Designing a nanobody against HPr

The target is HPr from Hungatella, a small phosphocarrier protein of the bacterial sugar phosphotransferase system. The site is a face of its beta sheet, together with the N-terminus and the edge of a helix.

Target sequence: MQMARTRLLEDLHARPAIRFSKICSGFQSEVKIITENGSVLDGKNFIELLGKYAKKGQEIIVISEGKDEREALQAAMAFLKGE

Starting nanobody: EVQLQASGGGLVQAGGSLRLSCAASGRTSGAVFMAWFRQAPGKEREFVTAIFWRGGITSYTDSVKGRFTISRDNAKNTVYLEMNSLKPEDTAVYYCATTTFTGIVTSSNPGDYDYWGQGTQVTVSS

This is the structural model for those sequences.
């Protein structure tokens, strides 16, 4: 299991949420987002991301768990940092 | 500063069960993972399982999957390890550990943990 922190550059909502979920779904590992208020979101479930949004400027935690957890975390963090 | 106290070890027959506890005290608000490691005689310390402190997300080494369960009691600042279907190979000193690192943390890397409890002996007889 790996963990990293980042501060959102934009709301993880609408098109960004859909794109994020597609990136996460490309990996075997689970990817979770922990919001500032403690909500746990499935990074592969864009419906959940849309319903329990994380807003620009909030600090979030990204957790990956699985065989390709390093690659999954790296891809998720690259997207969230605008890379 | 975090203090950890592991307990619940003992002697048990193969196929038996034990429950370990790790009680945390001090400044636990920065804790990221709570983990169990074990060390058998003549071996290096190895990862067993970890739980993400705030979200309950877990990871297990392959040899304990389906037999061991890590859980958290937030009210007691305590993490439990339920060990079922114990094997002689599970004999070791079990250590709990936590990390407060703000960088990238890998739950299975002992070098990423900055606070360690005293060990508790688990002995599984055949």
């Amino acid at each position: 299991m790996q963990m990293a922190r980042t501060r959102l550059l934009e709301d993880l909502h609408a098109r960004p949420a859909i794109r994020f979920s597609k990136i996460c779904s490309g990996f075997q590992s689970e990817v979770k987002i922990i919001t500032e208020n403690g909500s746990v979101l499935d990074g592969k479930n864009f419906i959940e991301l849309l319903g329990k949004y994380a807003k620009k400027g909030q600090e979030i935690i990204v957790i990956s768990e699985g065989k390709d957890e390093r690659e999954a975390l790296q891809a998720a963090m690259a997207f969230l940092k605008g890379e | 500063e975090v203090q950890l106290q592991a307990s619940g070890g003992g002697l048990v027959q193969a196929g038996g069960s034990l429950r370990l506890s790790c009680a945390a005290s001090g400044r636990t608000s920065g804790a990221v993972f709570m983990a169990w490691f074990r060390q058998a005689p003549g071996k290096e310390r190895e990862f067993v399982t970890a739980i993400f402190w705030r979200g309950g997300i877990t990871s297990y080494t392959d040899s304990v999957k389906g037999r061991f369960t890590i859980s958290r009691d937030n009210a007691k600042n305590t993490v439990y390890l339920e060990m079922n279907s114990l094997k002689p190979e599970d004999t070791a000193v079990y250590y709990c550990a936590t990390t407060t690192f703000t960088g990238i943390v890998t739950s299975s890397n002992p070098g990423d943990y900055d606070y360690w409890g005293q060990g508790t002996q688990v002995t599984v007889s055949s």

Residues are numbered sequentially along each chain, without an antibody numbering scheme. All structures and effects here come from computer prediction, and none has been confirmed by experiment. Each step makes three mutations in the nanobody and is compared with the current lead, the best design so far, so an outcome belongs to all three together.

1. We begin with A50S, G55L and I57L in CDR2. A50 grazes the target's M1, G55 grazes its V40, and I57 rests on its M1, K32 and I63. The set is predicted to be harmless but no improvement, and the starting design remains the current lead. L55 reaches target I34 and V40, while L57 loses I63 and the binder's F52 loses I61. The gains and losses may simply cancel.

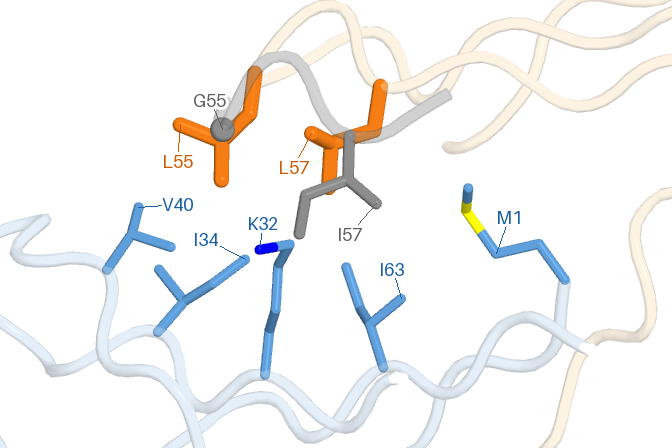
I57L and G55L near target M1, K32, I34, V40 and I63, with old side chains in gray, new ones in orange and target residues in blue. These views use one predicted model apiece and draw its polar contacts as dashes; the text counts only contacts that most of the models share.

2. Next come V32I in CDR1 and F52Q and R54Q in CDR2. V32 lies on target M3, F52 covers I34, I61 and I63, and R54 has no stable partner. Computed binding goes up, and all three are carried forward. I32 adds target R5, Q52 lies across M3, I34 and I63, and Q54 takes over I61. The binder's I57 leaves M1 but gains I34 and V40, and its I104 meets L73. Replacing the bulky ring may let the loops settle more broadly on the sheet.

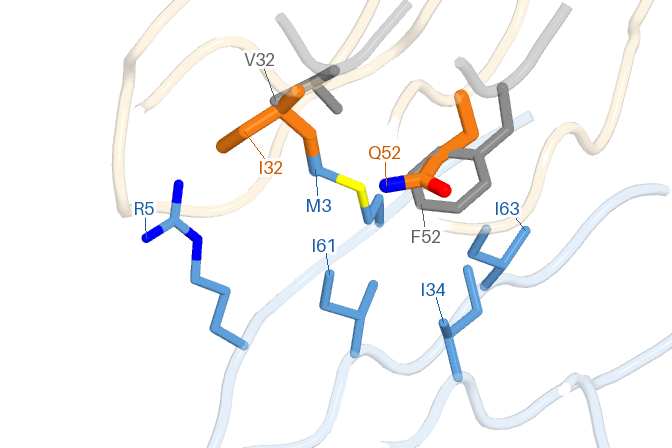
F52Q and V32I beside target M3, R5, I34, I61 and I63.

3. This step makes F33V, T58H and V105D. F33 sits on target M1 and M3, T58 only brushes M1 and E65, and V105 forms a backbone hydrogen bond with M3. The variant is a far poorer predicted binder, with no reliable bound arrangement. Shrinking an aromatic ring and placing a charge beside a methionine could both spoil this nonpolar patch.

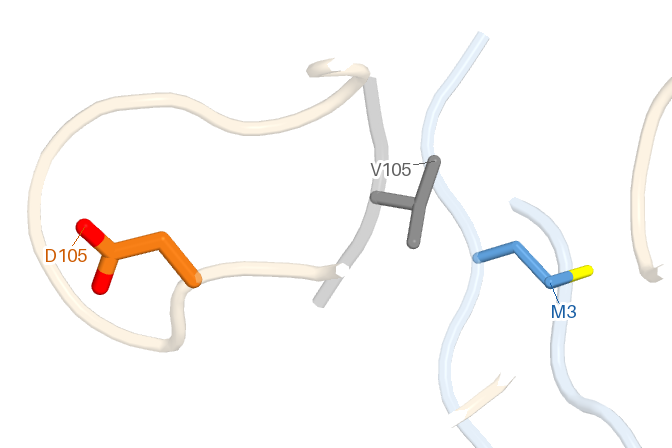
V105D next to target M3, with the variant overlaid on the earlier design's pose.

4. Now consider Q54M, S59F and T106H. Q54 contacts target I61, S59 touches M1 and hydrogen-bonds to E65, and T106 hydrogen-bonds to Q2. Computed binding goes down sharply. H106 keeps the bond to Q2, but M54 leaves I61 and only skims nearby residues. F59 lies against E65 with no hydroxyl to offer it, so the damage plausibly lies in CDR2.

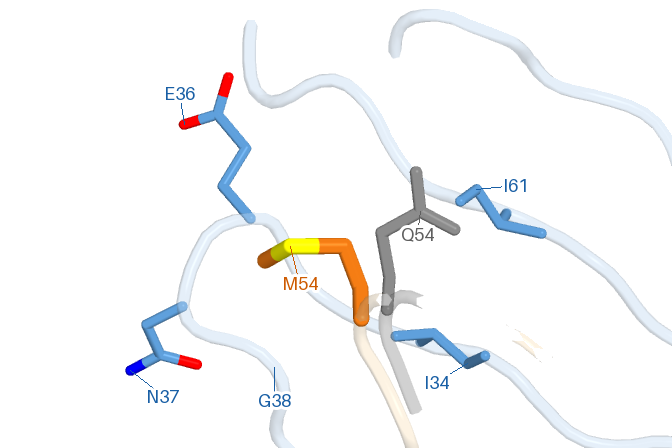
Q54M among target I34, E36, N37, G38 and I61.

5. The mutations are G30A, S59V and V105W. The backbone of G30 bonds to target R5, that of V105 bonds to M3, and S59 bonds to E65. The combination is predicted to be very harmful, and no convincing complex emerges. Valine cannot replace the serine hydroxyl, and tryptophan may be too large where the two backbones meet.

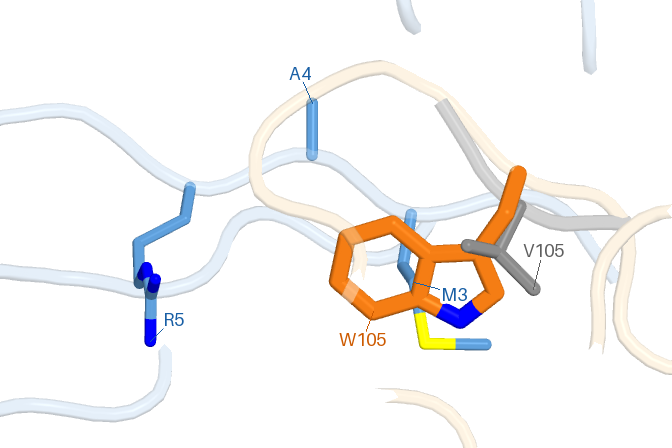
V105W near target M3, A4 and R5.

6. Within CDR3 we try T100L, G103D and I104V. T100 grazes target R5, G103 grazes M3 and A4, and I104 nestles against Q2 and L73. This design is predicted to bind more weakly. L100 has no steady partner, D103 adds nothing, and V104 hardly reaches the target. Valine is one carbon shorter than isoleucine, which may be enough to loosen the contact with L73.

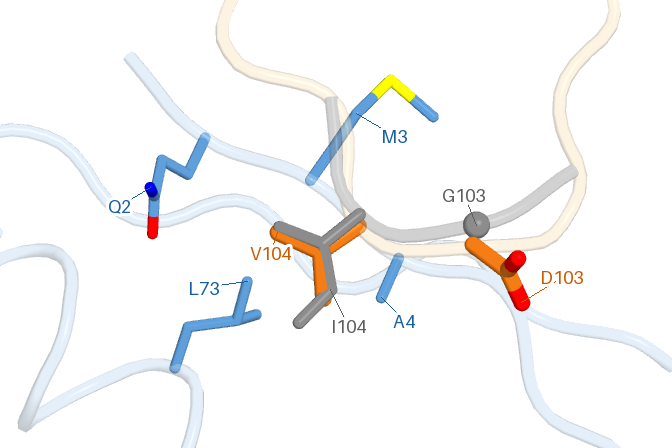
I104V and G103D beside target Q2, M3, A4 and L73.

7. This step combines S29D, Q54R and I57V. S29 has no lasting contact, Q54 lies on target I61, and I57 spans K32, I34, V40 and I63. The result is a better predicted binder and becomes the current lead. D29 forms a salt bridge with target R5, and R54 forms another with E59 while lying along I34, G38 and I61. V57 gives up I63, the binder's A31 gains I61, and its I32 loosens from M3 and R5. The two charge pairs are the likely benefit. The same arginine was idle in the starting design, so its value seems to depend on its neighbours.

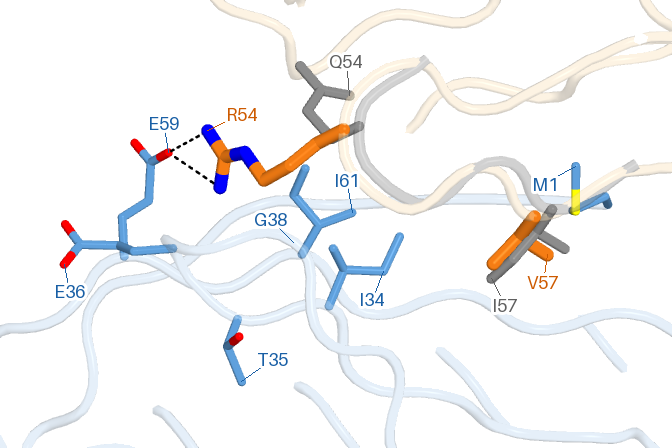
I57V and Q54R with target residues including I34, G38, E59 and I61.

8. Next are I32H, F101L and S107R. I32 now only brushes target M3, and F101 lies against R5. S107 holds the backbone of target M1 with two hydrogen bonds, one from its own backbone and one from its side chain. Computed binding goes down. H32 remains marginal, L101 leaves R5, and R107 keeps only the backbone bond. Losing the hydroxyl and a ring that can stack on arginine may explain the drop.

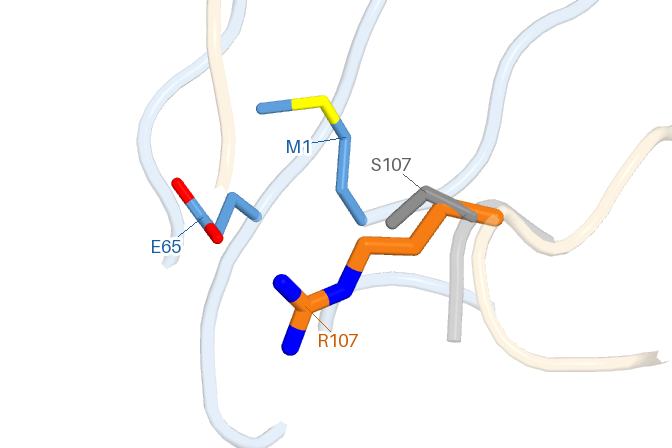
S107R near target M1 and E65.

9. Here we make D29R, G55Q and I104F. D29 pairs with target R5, G55 skims I34, G38 and V40, and I104 rests on L73. The design is predicted to bind much more weakly and cannot be placed with confidence. Arginine at 29 would repel the target's R5, and phenylalanine may fit poorly against the helix.

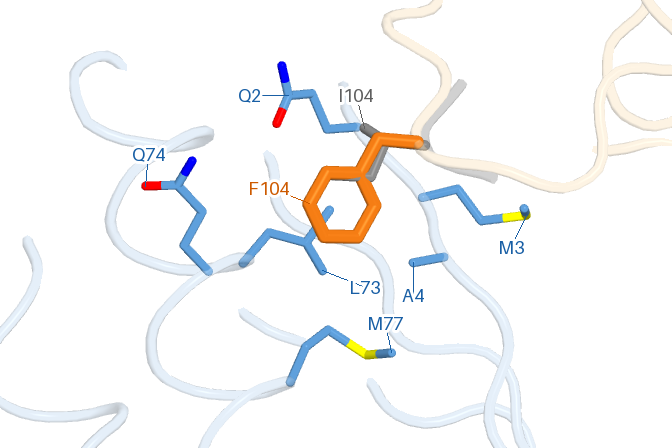
I104F among target Q2, M3, A4, L73, Q74 and M77.

10. The next set is F101E, G103I and S107Y. F101 covers target R5, G103 grazes M3 and A4, and S107 is doubly bonded to M1. Together they are predicted to be harmful. E101 finds no partner despite its charge, and I103 makes only glancing contacts. Y107 reaches M3 but lacks serine's side-chain bond. CDR1 gains other contacts with R5 but loses the D29 salt bridge, suggesting that extra packing does not repay the lost polar links.

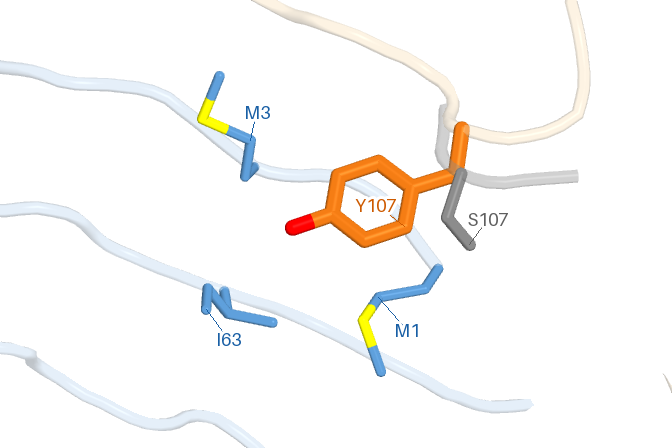
S107Y beside target M1, M3 and I63.

11. We turn to G55K, T99G and S107A. G55 lies lightly near target I34, G38 and V40, T99 brushes M3, and S107 grips M1. Computed binding goes down steeply. K55 gains contact with G38 and V40, but the binder's D29, A31 and Q52 lose R5, I61 and M3 respectively. A107 again keeps only the backbone bond. Since alanine is small, the missing hydroxyl looks a better common explanation at this position than crowding.

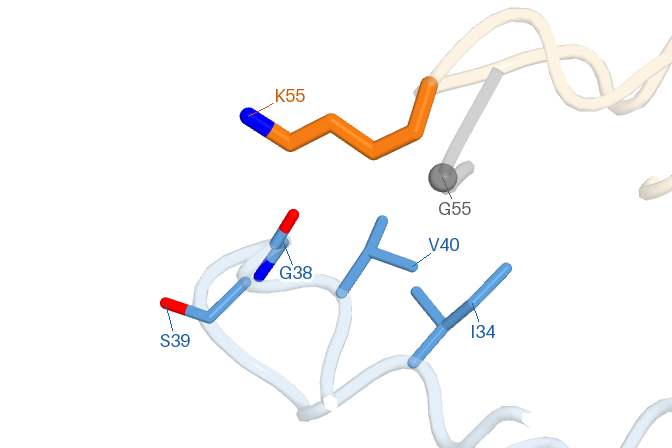
G55K near target I34, G38, S39 and V40.

12. This step introduces F33A, S59N and I104G. F33 covers target M1, M3 and I63, S59 bonds to E65, and I104 meets L73. A much poorer predicted binder results, with no dependable pose. Two large nonpolar side chains disappear at once, probably taking much of the hydrophobic contact with them.

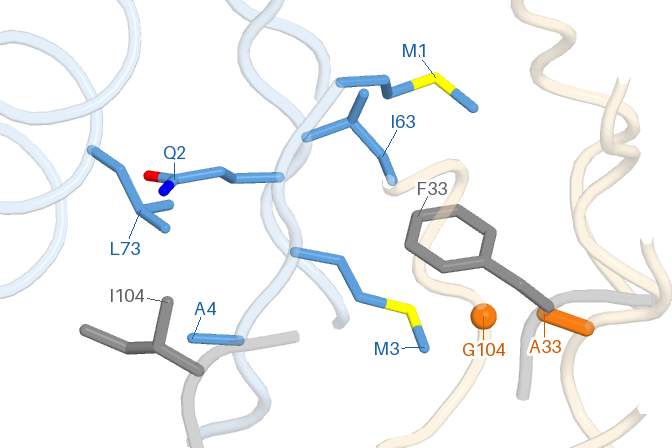
I104G and F33A near target M1, M3, I63 and L73, with the variant overlaid on the earlier design's pose.

13. Now take D29W, R54H and G55M. D29 and R54 form the salt bridges to target R5 and E59, while G55 hardly touches the sheet. The trio is predicted to be strongly harmful, and its placement is uncertain. Tryptophan has no charge, and histidine is shorter than arginine and mostly neutral, so both bridges are probably gone.

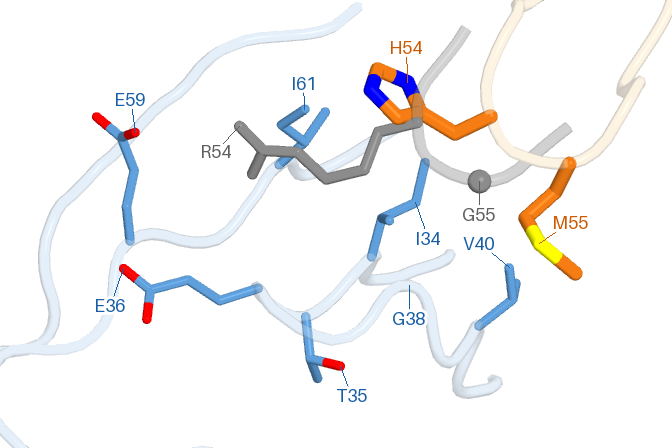
R54H and G55M with target residues including I34, V40, E59 and I61.

14. The mutations are D29S, A31I and F101L. All three original residues contact target R5, and A31 also touches I61. The variant is predicted to bind more weakly. S29 and I31 have no stable contacts, and L101 only grazes R5. The binder's R54 gains a hydrogen bond to the backbone of target E59, but this apparently cannot offset the weaker hold on R5.

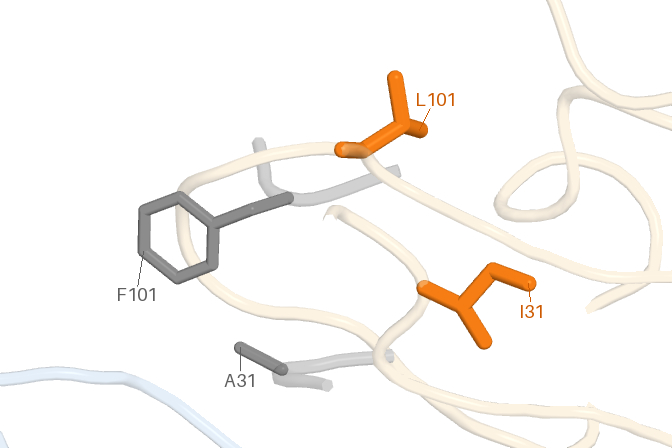
A31I and F101L, with the old binder overlaid on the new pose and no target residue close enough to draw.

15. Next we make G30S, T58P and G111D. G30 brushes target I61, T58 brushes M1 and E65, and G111 has no regular contact. Computed binding goes up, giving a new current lead. None of the three gains a contact, although the binder's R54 adds the bond to the E59 backbone and its V57 leaves K32. The contacts do not readily explain the gain. Replacing two glycines and adding a proline may stiffen the loops.

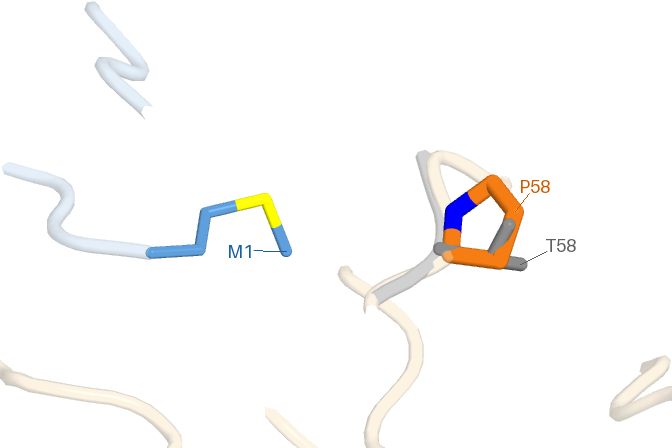
T58P near target M1.

16. This step tests Q52M, R54Y and T99Y. Q52 lies on target M3, I34 and I63, R54 holds E59 by a salt bridge and a hydrogen bond, and T99 skims M3. The design is a far poorer predicted binder, and no trustworthy complex is found. Tyrosine at 54 cannot make the charge pair, and a ring at 99 may crowd the interface.

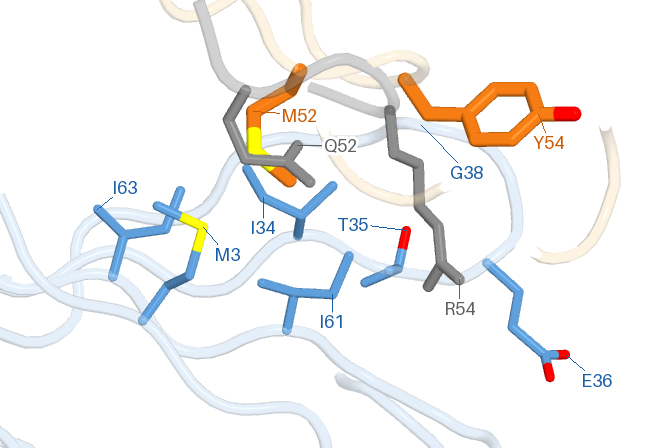
Q52M and R54Y with target residues including M3, I34, I61 and I63.

17. We try D29G, T102R and S107Q. D29 pairs with target R5, T102 grazes the same residue, and S107 bonds twice to M1. Computed binding goes down by a wide margin. G29 loses the bridge, R102 brings a positive charge close to R5, and Q107 fails to reproduce serine's side-chain bond. Trading attraction for repulsion at R5 is a likely cause.

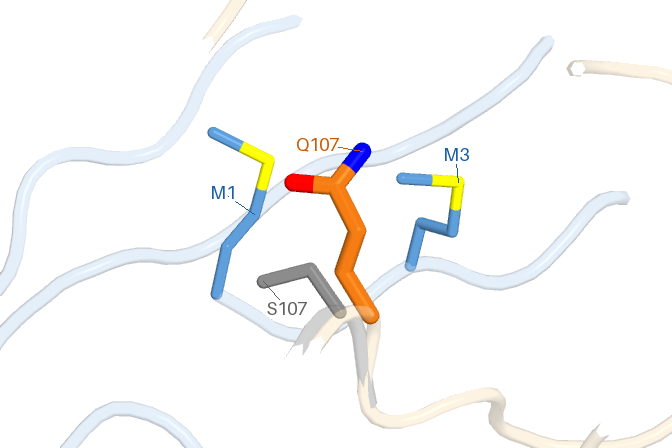
S107Q beside target M1 and M3.

18. Here the mutations are A31S, T106N and S107Y. A31 touches target I61, while T106 and S107 hydrogen-bond to Q2 and M1. The variant is predicted to bind far more weakly. S31 leaves I61, N106 touches Q2 without bonding, and Y107 again trades a hydrogen bond for contact with M3. The D29 salt bridge also disappears, so several lost anchors probably add up.

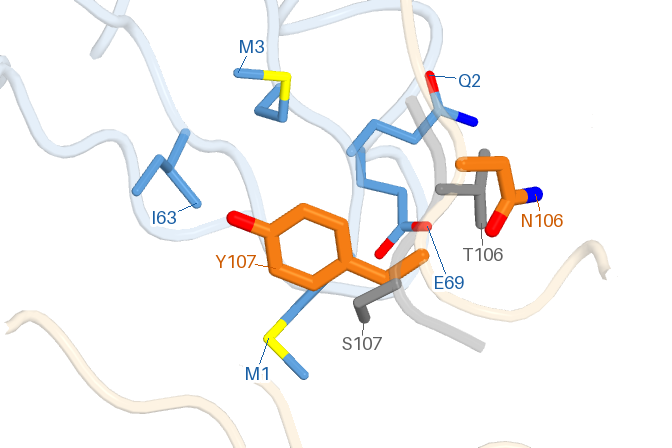
S107Y and T106N near target M1, Q2, M3, I63 and E69.

The best design overall comes from step 15. It differs from the start by S29D, G30S, V32I, F52Q, I57V, T58P and G111D, with R54 restored. It is predicted to bind much more tightly than the starting nanobody, and its modelled interface is confident.

Final nanobody: EVQLQASGGGLVQAGGSLRLSCAASGRTDSAIFMAWFRQAPGKEREFVTAIQWRGGVPSYTDSVKGRFTISRDNAKNTVYLEMNSLKPEDTAVYYCATTTFTGIVTSSNPDDYDYWGQGTQVTVSS

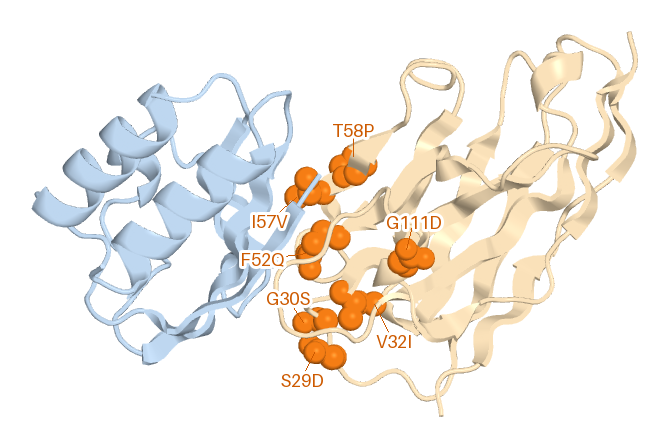
The final complex, with the target in pale blue, the binder in pale orange and side chains that differ from the start as orange spheres.

What does this target want? The predictions favor a CDR3 that runs along its N-terminal strand, with backbone bonds from the binder's V105 and S107 to target M3 and M1. Small hydroxyl side chains suit this region: S107 for the target's M1 backbone, T106 for its Q2 and S59 for its E65. Nonpolar contact comes from the binder's F33 and V105 at target M3, I104 at L73 and the small A31 at I61, while Q52 and V57 cover the patch formed by target I34, V40 and I63. The predictions also favor opposite charges for target R5 and E59, supplied by D29 and R54, and keeping the ring of F101.

They disfavor positive charge near target R5, charge or bulk at binder position 105, resizing F33 or I104, and replacing the serines at 59 and 107. Because the mutations always came in threes, each of these preferences is an inference from the overall pattern.